Q: The target is a thioredoxin from Prevotellaceae: MMNAKEINHKEFEKLVGAGSLKDFTFAGSKPAIVDFYAPWCSYCTALAPIFEELAGKYGQVADFYKADIEASPELESKFNIRTIPTLLFAQAGAEPVLMLGTMNRQQLEEKIKEIFKL

The starting design is a 64-residue minibinder: QDFEKLYRLVFAYIYLDPEYREALEEIIEEYLENEEDISEEIFINQLISFFDFVAHRLKRKLRQ

Here is the predicted structure of the unmutated complex.
Amino acid sequence: MMNAKEINHKEFEKLVGAGSLKDFTFAGSKPAIVDFYAPWCSYCTALAPIFEELAGKYGQVADFYKADIEASPELESKFNIRTIPTLLFAQAGAEPVLMLGTMNRQQLEEKIKEIFKL
Amino acid sequence: QDFEKLYRLVFAYIYLDPEYREALEEIIEEYLENEEDISEEIFINQLISFFDFVAHRLKRKLRQ
């Protein structure tokens, strides 16, 4: 069973939100983290098991999504993605945060707790 | 096929596109400002991922 959910552009708008970083309408019921990746990206592949593990650990308090930007180029354009893996942190009442996803497990866990105030 | 030619195009693209320049600058600055939290290995992986991304976008352009 996969703890992180694969989403396309339409699912992203329904589950995470719509708009740009500066004018974003959050749609989730919990804080959401999205892993933007591509199948050819080797470090994205290395990140995947870490992301899945943390999705299992924090899934009660945050939603974990993965989005393939080759399959959903609208997301690449919308967020001006210029490198991958790239992580989006979104939650109610705050401007979403976009950051580099090339982290080890400890760094990613600390960012999740810091940004989502866990 | 020419590995050297691809790399020259990659660097030209980064130089000419302000958003690619900003992305590269961010990778470098985050490492230099956070050396205690970002290891050299992570920094190198960030650079490799960035250059791979640019190369993939250039290859897409060449197919069009």

How does it sit on the target?

A: Nothing here is measured: the structures and the effects on binding are all computed predictions. The binder leans mainly on its helix 3, where F53 nestles among target W40, I69, I81, R82, T83 and I84. Along that helix, N45, Q46, F50 and H56 meet target Y43, T102, T83 and W40, respectively. Binder R57 forms salt bridges with target E70 and E76, and binder R60 with E70. From helix 2, binder E19 and Y20 lie against target R82.

Q: How would you describe the impact of F53W on binding?

A: Strongly negative, the prediction says. Phenylalanine touches six target residues, whereas the tryptophan design cannot be placed reliably. The larger double ring is probably too bulky for the pocket. The starting design remains the current lead.

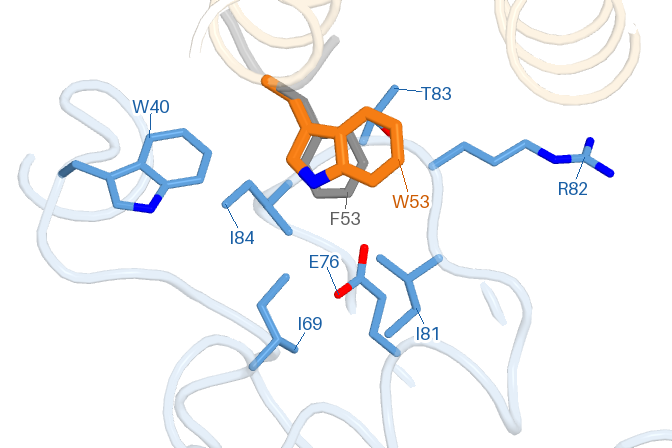
F53W beside target W40, I69, R82 and I84, with the old side chain gray, the new one orange and target residues blue. Only one of the repeated predictions is pictured each time, with dashes for its possible hydrogen bonds; a bond that most other predictions lack is treated as absent in the text.

Q: Any binding benefit from E19Y/F53E?

A: None. It's predicted to be a serious liability, and no dependable binding arrangement emerges. Tyrosine at binder position 19 cannot keep the salt bridge to target R82, and glutamate at 53 would bring a charge into a largely nonpolar pocket. Either could contribute.

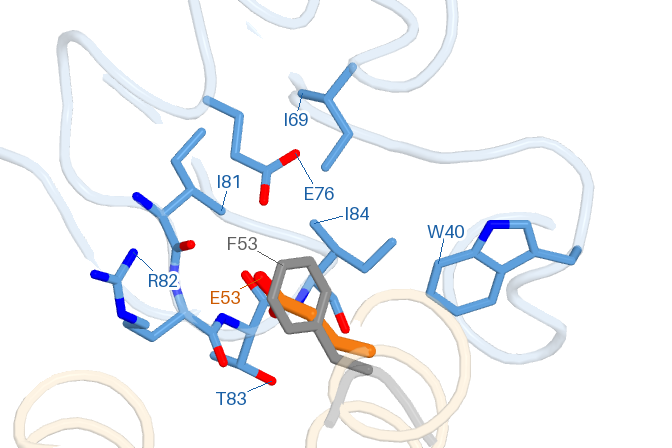
F53E laid onto the earlier design's pose, among target W40, I69, R82 and I84.

Q: Would you expect F53N to loosen this binder's hold on the target?

A: Yes, the predicted hold loosens, and the binder's placement becomes uncertain. Asparagine is small and polar, so it presumably cannot replace the ring's packing against target W40 and the surrounding isoleucines.

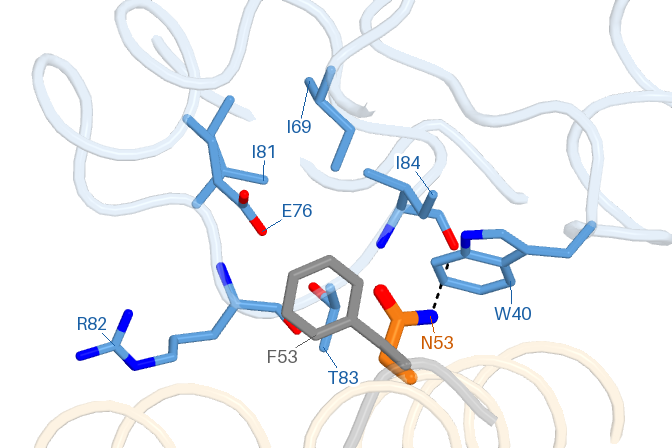
F53N with target W40, I69, I81 and I84.

Q: Does D37E reduce binding to the target?

A: No, predicted binding holds about level, and the current lead stays. Binder D37, in a loop, hydrogen-bonds through its backbone to target Q107, which the longer glutamate only grazes. Binder N45 gains a hydrogen bond to target Y43, while binder I27 leaves target L100 and binder Q46 loses its bond to the target T102 backbone. These changes may roughly cancel.

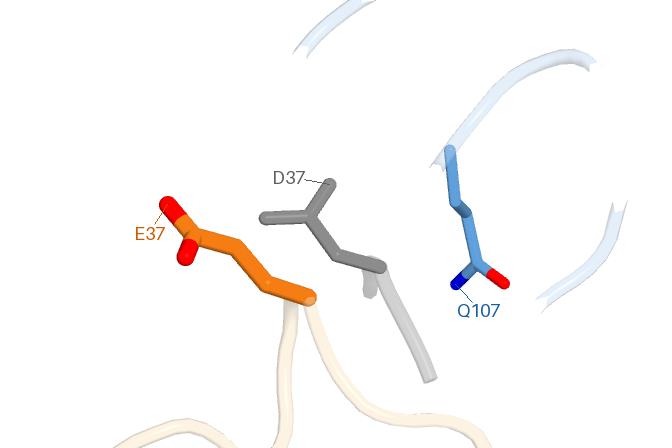
D37E beside target Q107.

Q: What impact would A23M have on binding?

A: Positive, by the prediction. Alanine, on binder helix 2, hardly reaches target R82. Methionine lies against target R82, T83 and L100, although binder I27 gives up its own L100 contact. The long, flexible side chain seems to fill space that alanine leaves empty. This design becomes the current lead.

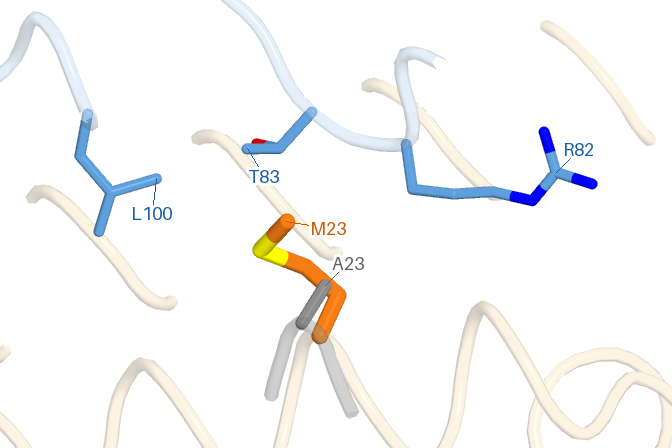
A23M with target R82, T83 and L100.

Q: Is there any binding benefit from N45A?

A: Yes, a predicted benefit. Both residues rest against target Y43 from helix 3, but with alanine, binder I48 also reaches that ring. A small nonpolar side chain may let the helix settle better against the tyrosine. The current lead now carries A23M/N45A.

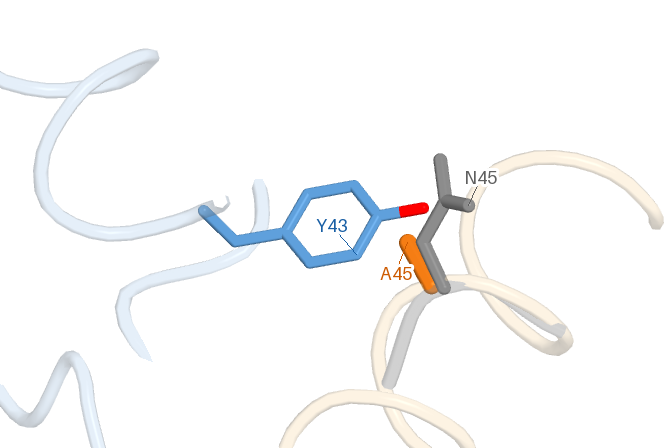
N45A beside target Y43.

Q: Would you expect Q46M to loosen the hold?

A: Yes, the modelled hold loosens. Methionine keeps glutamine's packing against target L100 and T102 but loses the hydrogen bond to T102, and binder D52 loses contact with target W40. The polar amide appears to suit the threonine better than packing alone does. Q46 stays.

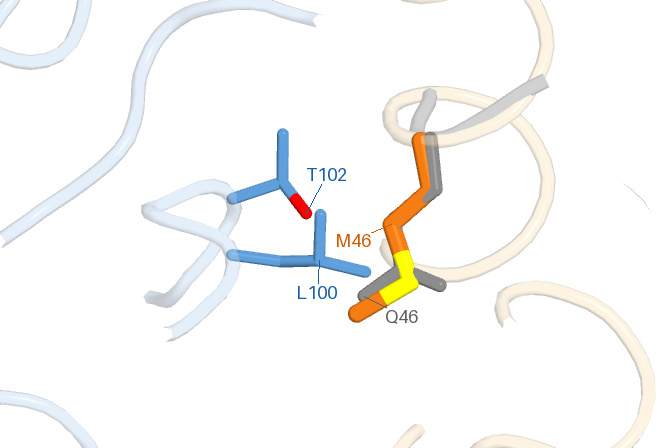
Q46M with target L100 and T102.

Q: Does F50N reduce binding?

A: Yes, predicted binding falls sharply. Phenylalanine's packing against target T83 gives way to a hydrogen bond. Binder R57 gains packing with target E76, but binder Q46 loses its L100 contact and T102 hydrogen bond, and binder I48 leaves target Y43. One new polar contact apparently cannot replace a ring that helps seat the helix.

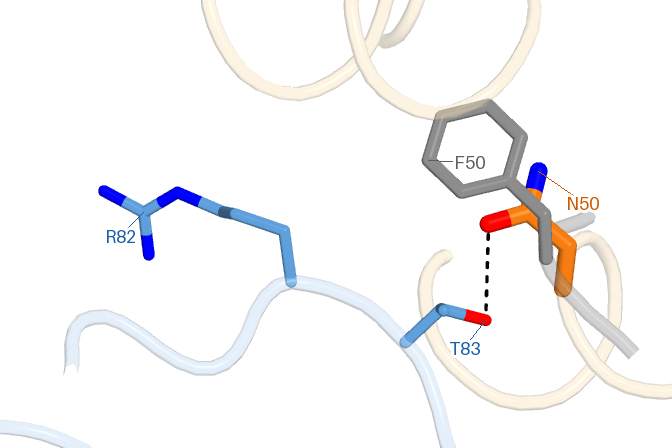
F50N with target R82 and T83.

Q: How would you describe the impact of Y20F/R57E?

A: Very negative, as computed, with no trustworthy placement of the binder. Binder Y20, which lies against target R82, loses its hydroxyl. Binder R57, which pairs with target E70 and E76, takes on their negative charge. Repulsion is a plausible cause, though the two mutations are not separated here.

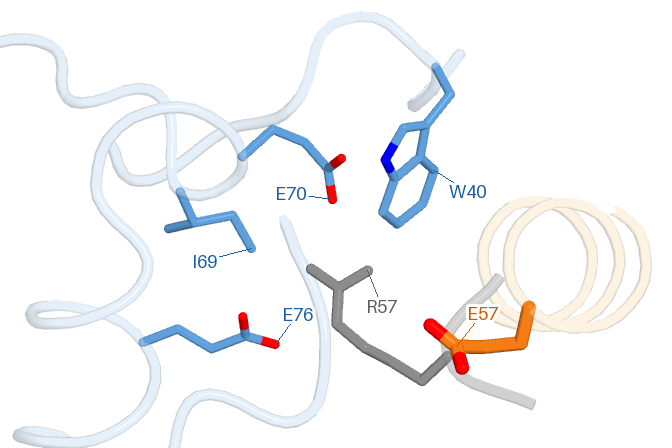
R57E with target W40, I69, E70 and E76.

Q: Any binding benefit from S49N/F53L?

A: None. The pair is a major predicted liability and leaves the docking uncertain. Binder S49 sits at the edge of contact with target Y43, T83, I84, P85 and T102, so asparagine might crowd them. Leucine keeps binder position 53 hydrophobic but lacks the flat ring. Neither can be blamed alone.

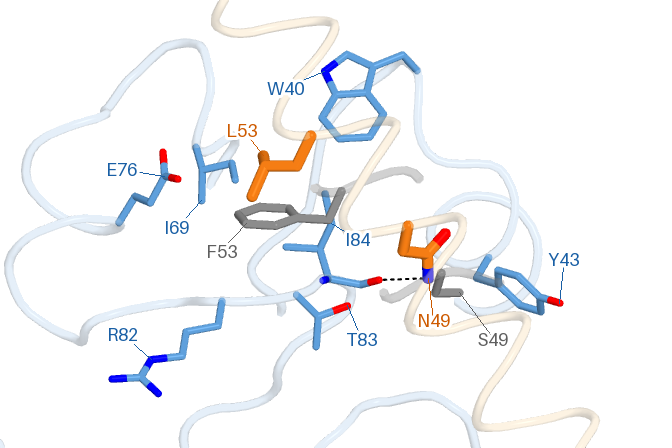
S49N/F53L among target W40, Y43, T83 and I84.

Q: Would F53I by itself loosen the hold?

A: Yes, the expected hold is far looser. Phenylalanine's contacts with target W40 and I81 through I84 give way to an unresolved interface. Together with the tryptophan and asparagine results, this suggests that the pocket selects for size and shape as well as hydrophobicity.

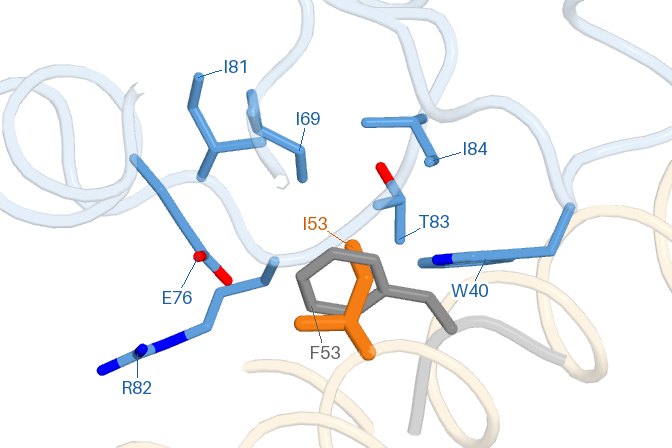
F53I with target W40, I81, R82, T83 and I84.

Q: Does A45Y reduce binding to the target?

A: Yes, it greatly reduces predicted binding. Tyrosine still touches target Y43, but binder Q46 loses target L100 and binder D52 loses target W40. Its bulk may shift helix 3, which fits the order at this position: alanine, then asparagine, then tyrosine. The current lead is still A23M/N45A.

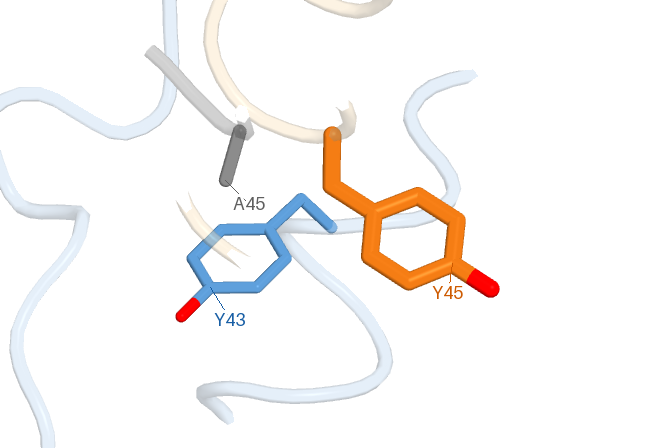
A45Y beside target Y43.

Q: What is the likely impact of E19S/F50H?

A: Strongly positive, according to the prediction. At binder position 19, glutamate's salt bridge to target R82 and hydrogen bond to target N80 are replaced by a serine hydrogen bond to R82. Histidine at 50 keeps a ring against target T83 and hydrogen-bonds to the R82 backbone.

Elsewhere, binder S49 now touches target Y43 and bonds to the target I84 backbone, and binder R60 pairs with target E76, while binder D37 loses its bond to target Q107. Histidine may offer both the packing of phenylalanine and the polarity of asparagine, but the credit belongs to the pair. Both mutations join the current lead.

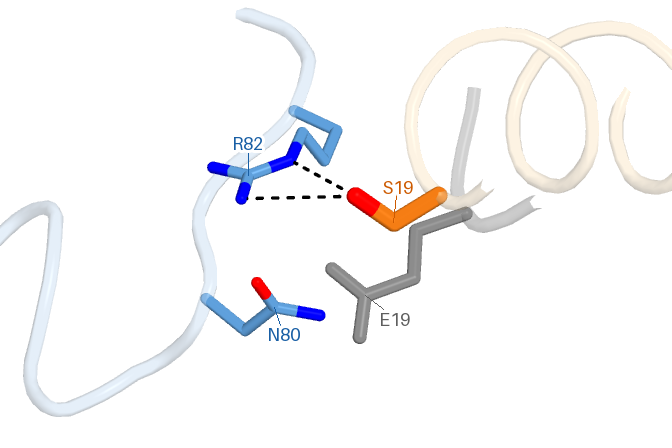
E19S with target N80 and R82.

Q: Any binding benefit from S49A?

A: None. It's a predicted liability. Removing the hydroxyl removes the hydrogen bond to the target I84 backbone, and alanine only brushes target Y43. Binder M23 and H50 gain contacts, but binder D17 and R60 lose salt bridges to target R82 and E76, respectively, and binder F53 loses target I69. Serine probably helps anchor the helix to this target loop, and it stays.

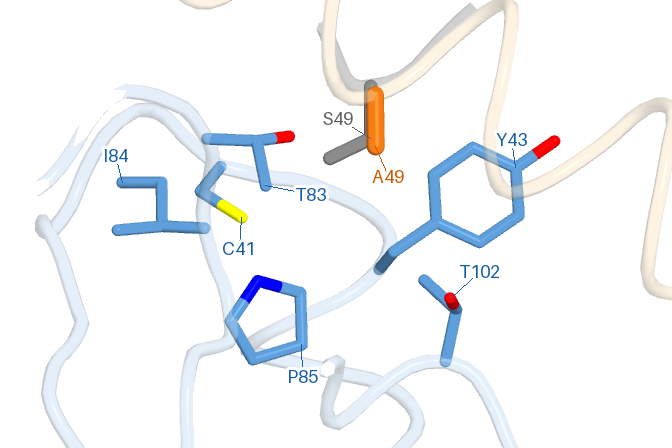
S49A among target Y43, T83, I84 and T102.

Q: Would you expect I42Q to loosen the binder's hold?

A: Yes, it loosens in the prediction. Isoleucine, on helix 3, only skims target T102, M103 and Q107, while glutamine hydrogen-bonds to Q107 and the T102 backbone. Binder D37 and H50 gain contacts too. However, binder S49 loses target Y43 and I84, and binder D17 loses its salt bridge to target R82. The new bonds may come at the cost of a better fit farther along, so I42 stays.

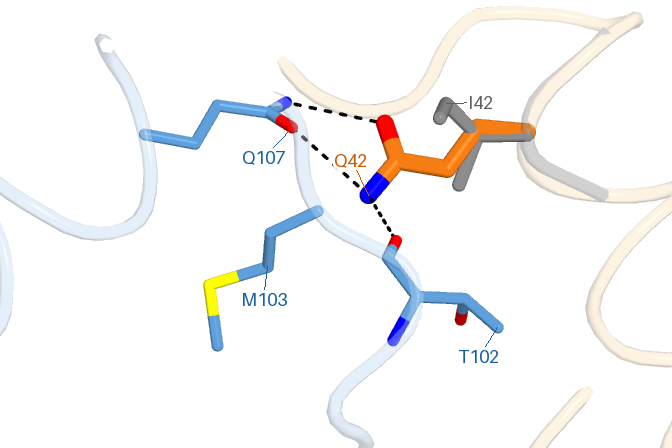
I42Q with target T102, M103 and Q107.

Q: Does H50F/R57E reduce binding?

A: Yes, computed binding drops steeply. Phenylalanine still rests on target T83 but lacks histidine's bond to the target R82 backbone. Glutamate at 57 forfeits both salt bridges and puts a negative charge near target E76. Binder D17 and S49 also lose their contacts, though binder D37 regains target Q107. Repulsion again looks relevant, but its share cannot be isolated.

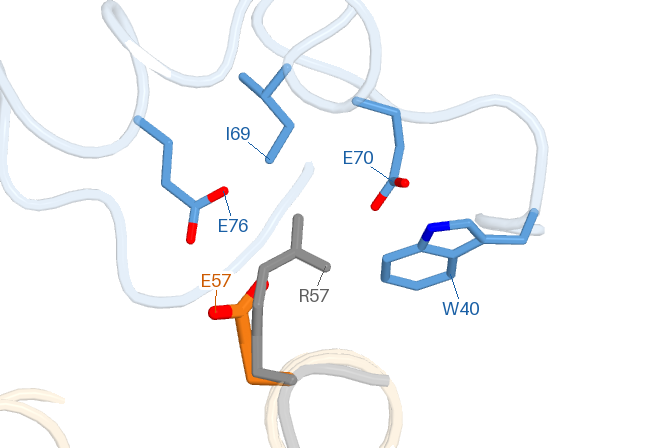
R57E near target W40, I69, E70 and E76.

Q: Which design comes out best overall?

A: The one carrying E19S/A23M/N45A/F50H, which has a confidently modelled interface and is predicted to bind far better than the start.

Its sequence is: QDFEKLYRLVFAYIYLDPSYREMLEEIIEEYLENEEDISEEIFIAQLISHFDFVAHRLKRKLRQ

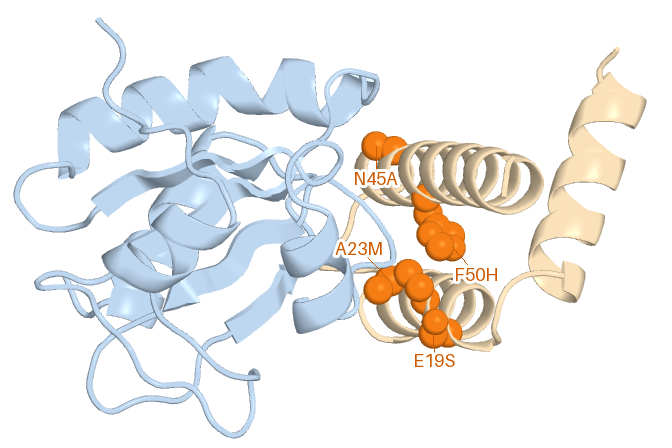
The whole final complex, with the target pale blue, the binder pale orange and the E19S/A23M/N45A/F50H side chains as orange spheres.

Q: What does this target want from a binder?

A: The predictions favor a helix built around phenylalanine at binder position 53, seated among target W40, I69 and I81 through I84. Along that helix they favor a small alanine at 45 against target Y43, glutamine at 46 bonding to target T102, and serine at 49 bonding to the target I84 backbone. Arginines at 57 and 60 complement the target's acidic E70 and E76. Around target R82 and T83, they favor a long nonpolar methionine at binder position 23, plus serine at 19 and histidine at 50 as a pair.

They argue against replacing binder F53, adding bulk at 45, dropping the ring at 50 or removing the hydrogen-bonding groups at 46 and 49. A negative charge at 57 also looks unwise, though it appears only alongside other mutations. As F50N and I42Q suggest, a new hydrogen bond is not worth adding if established contacts are lost with it.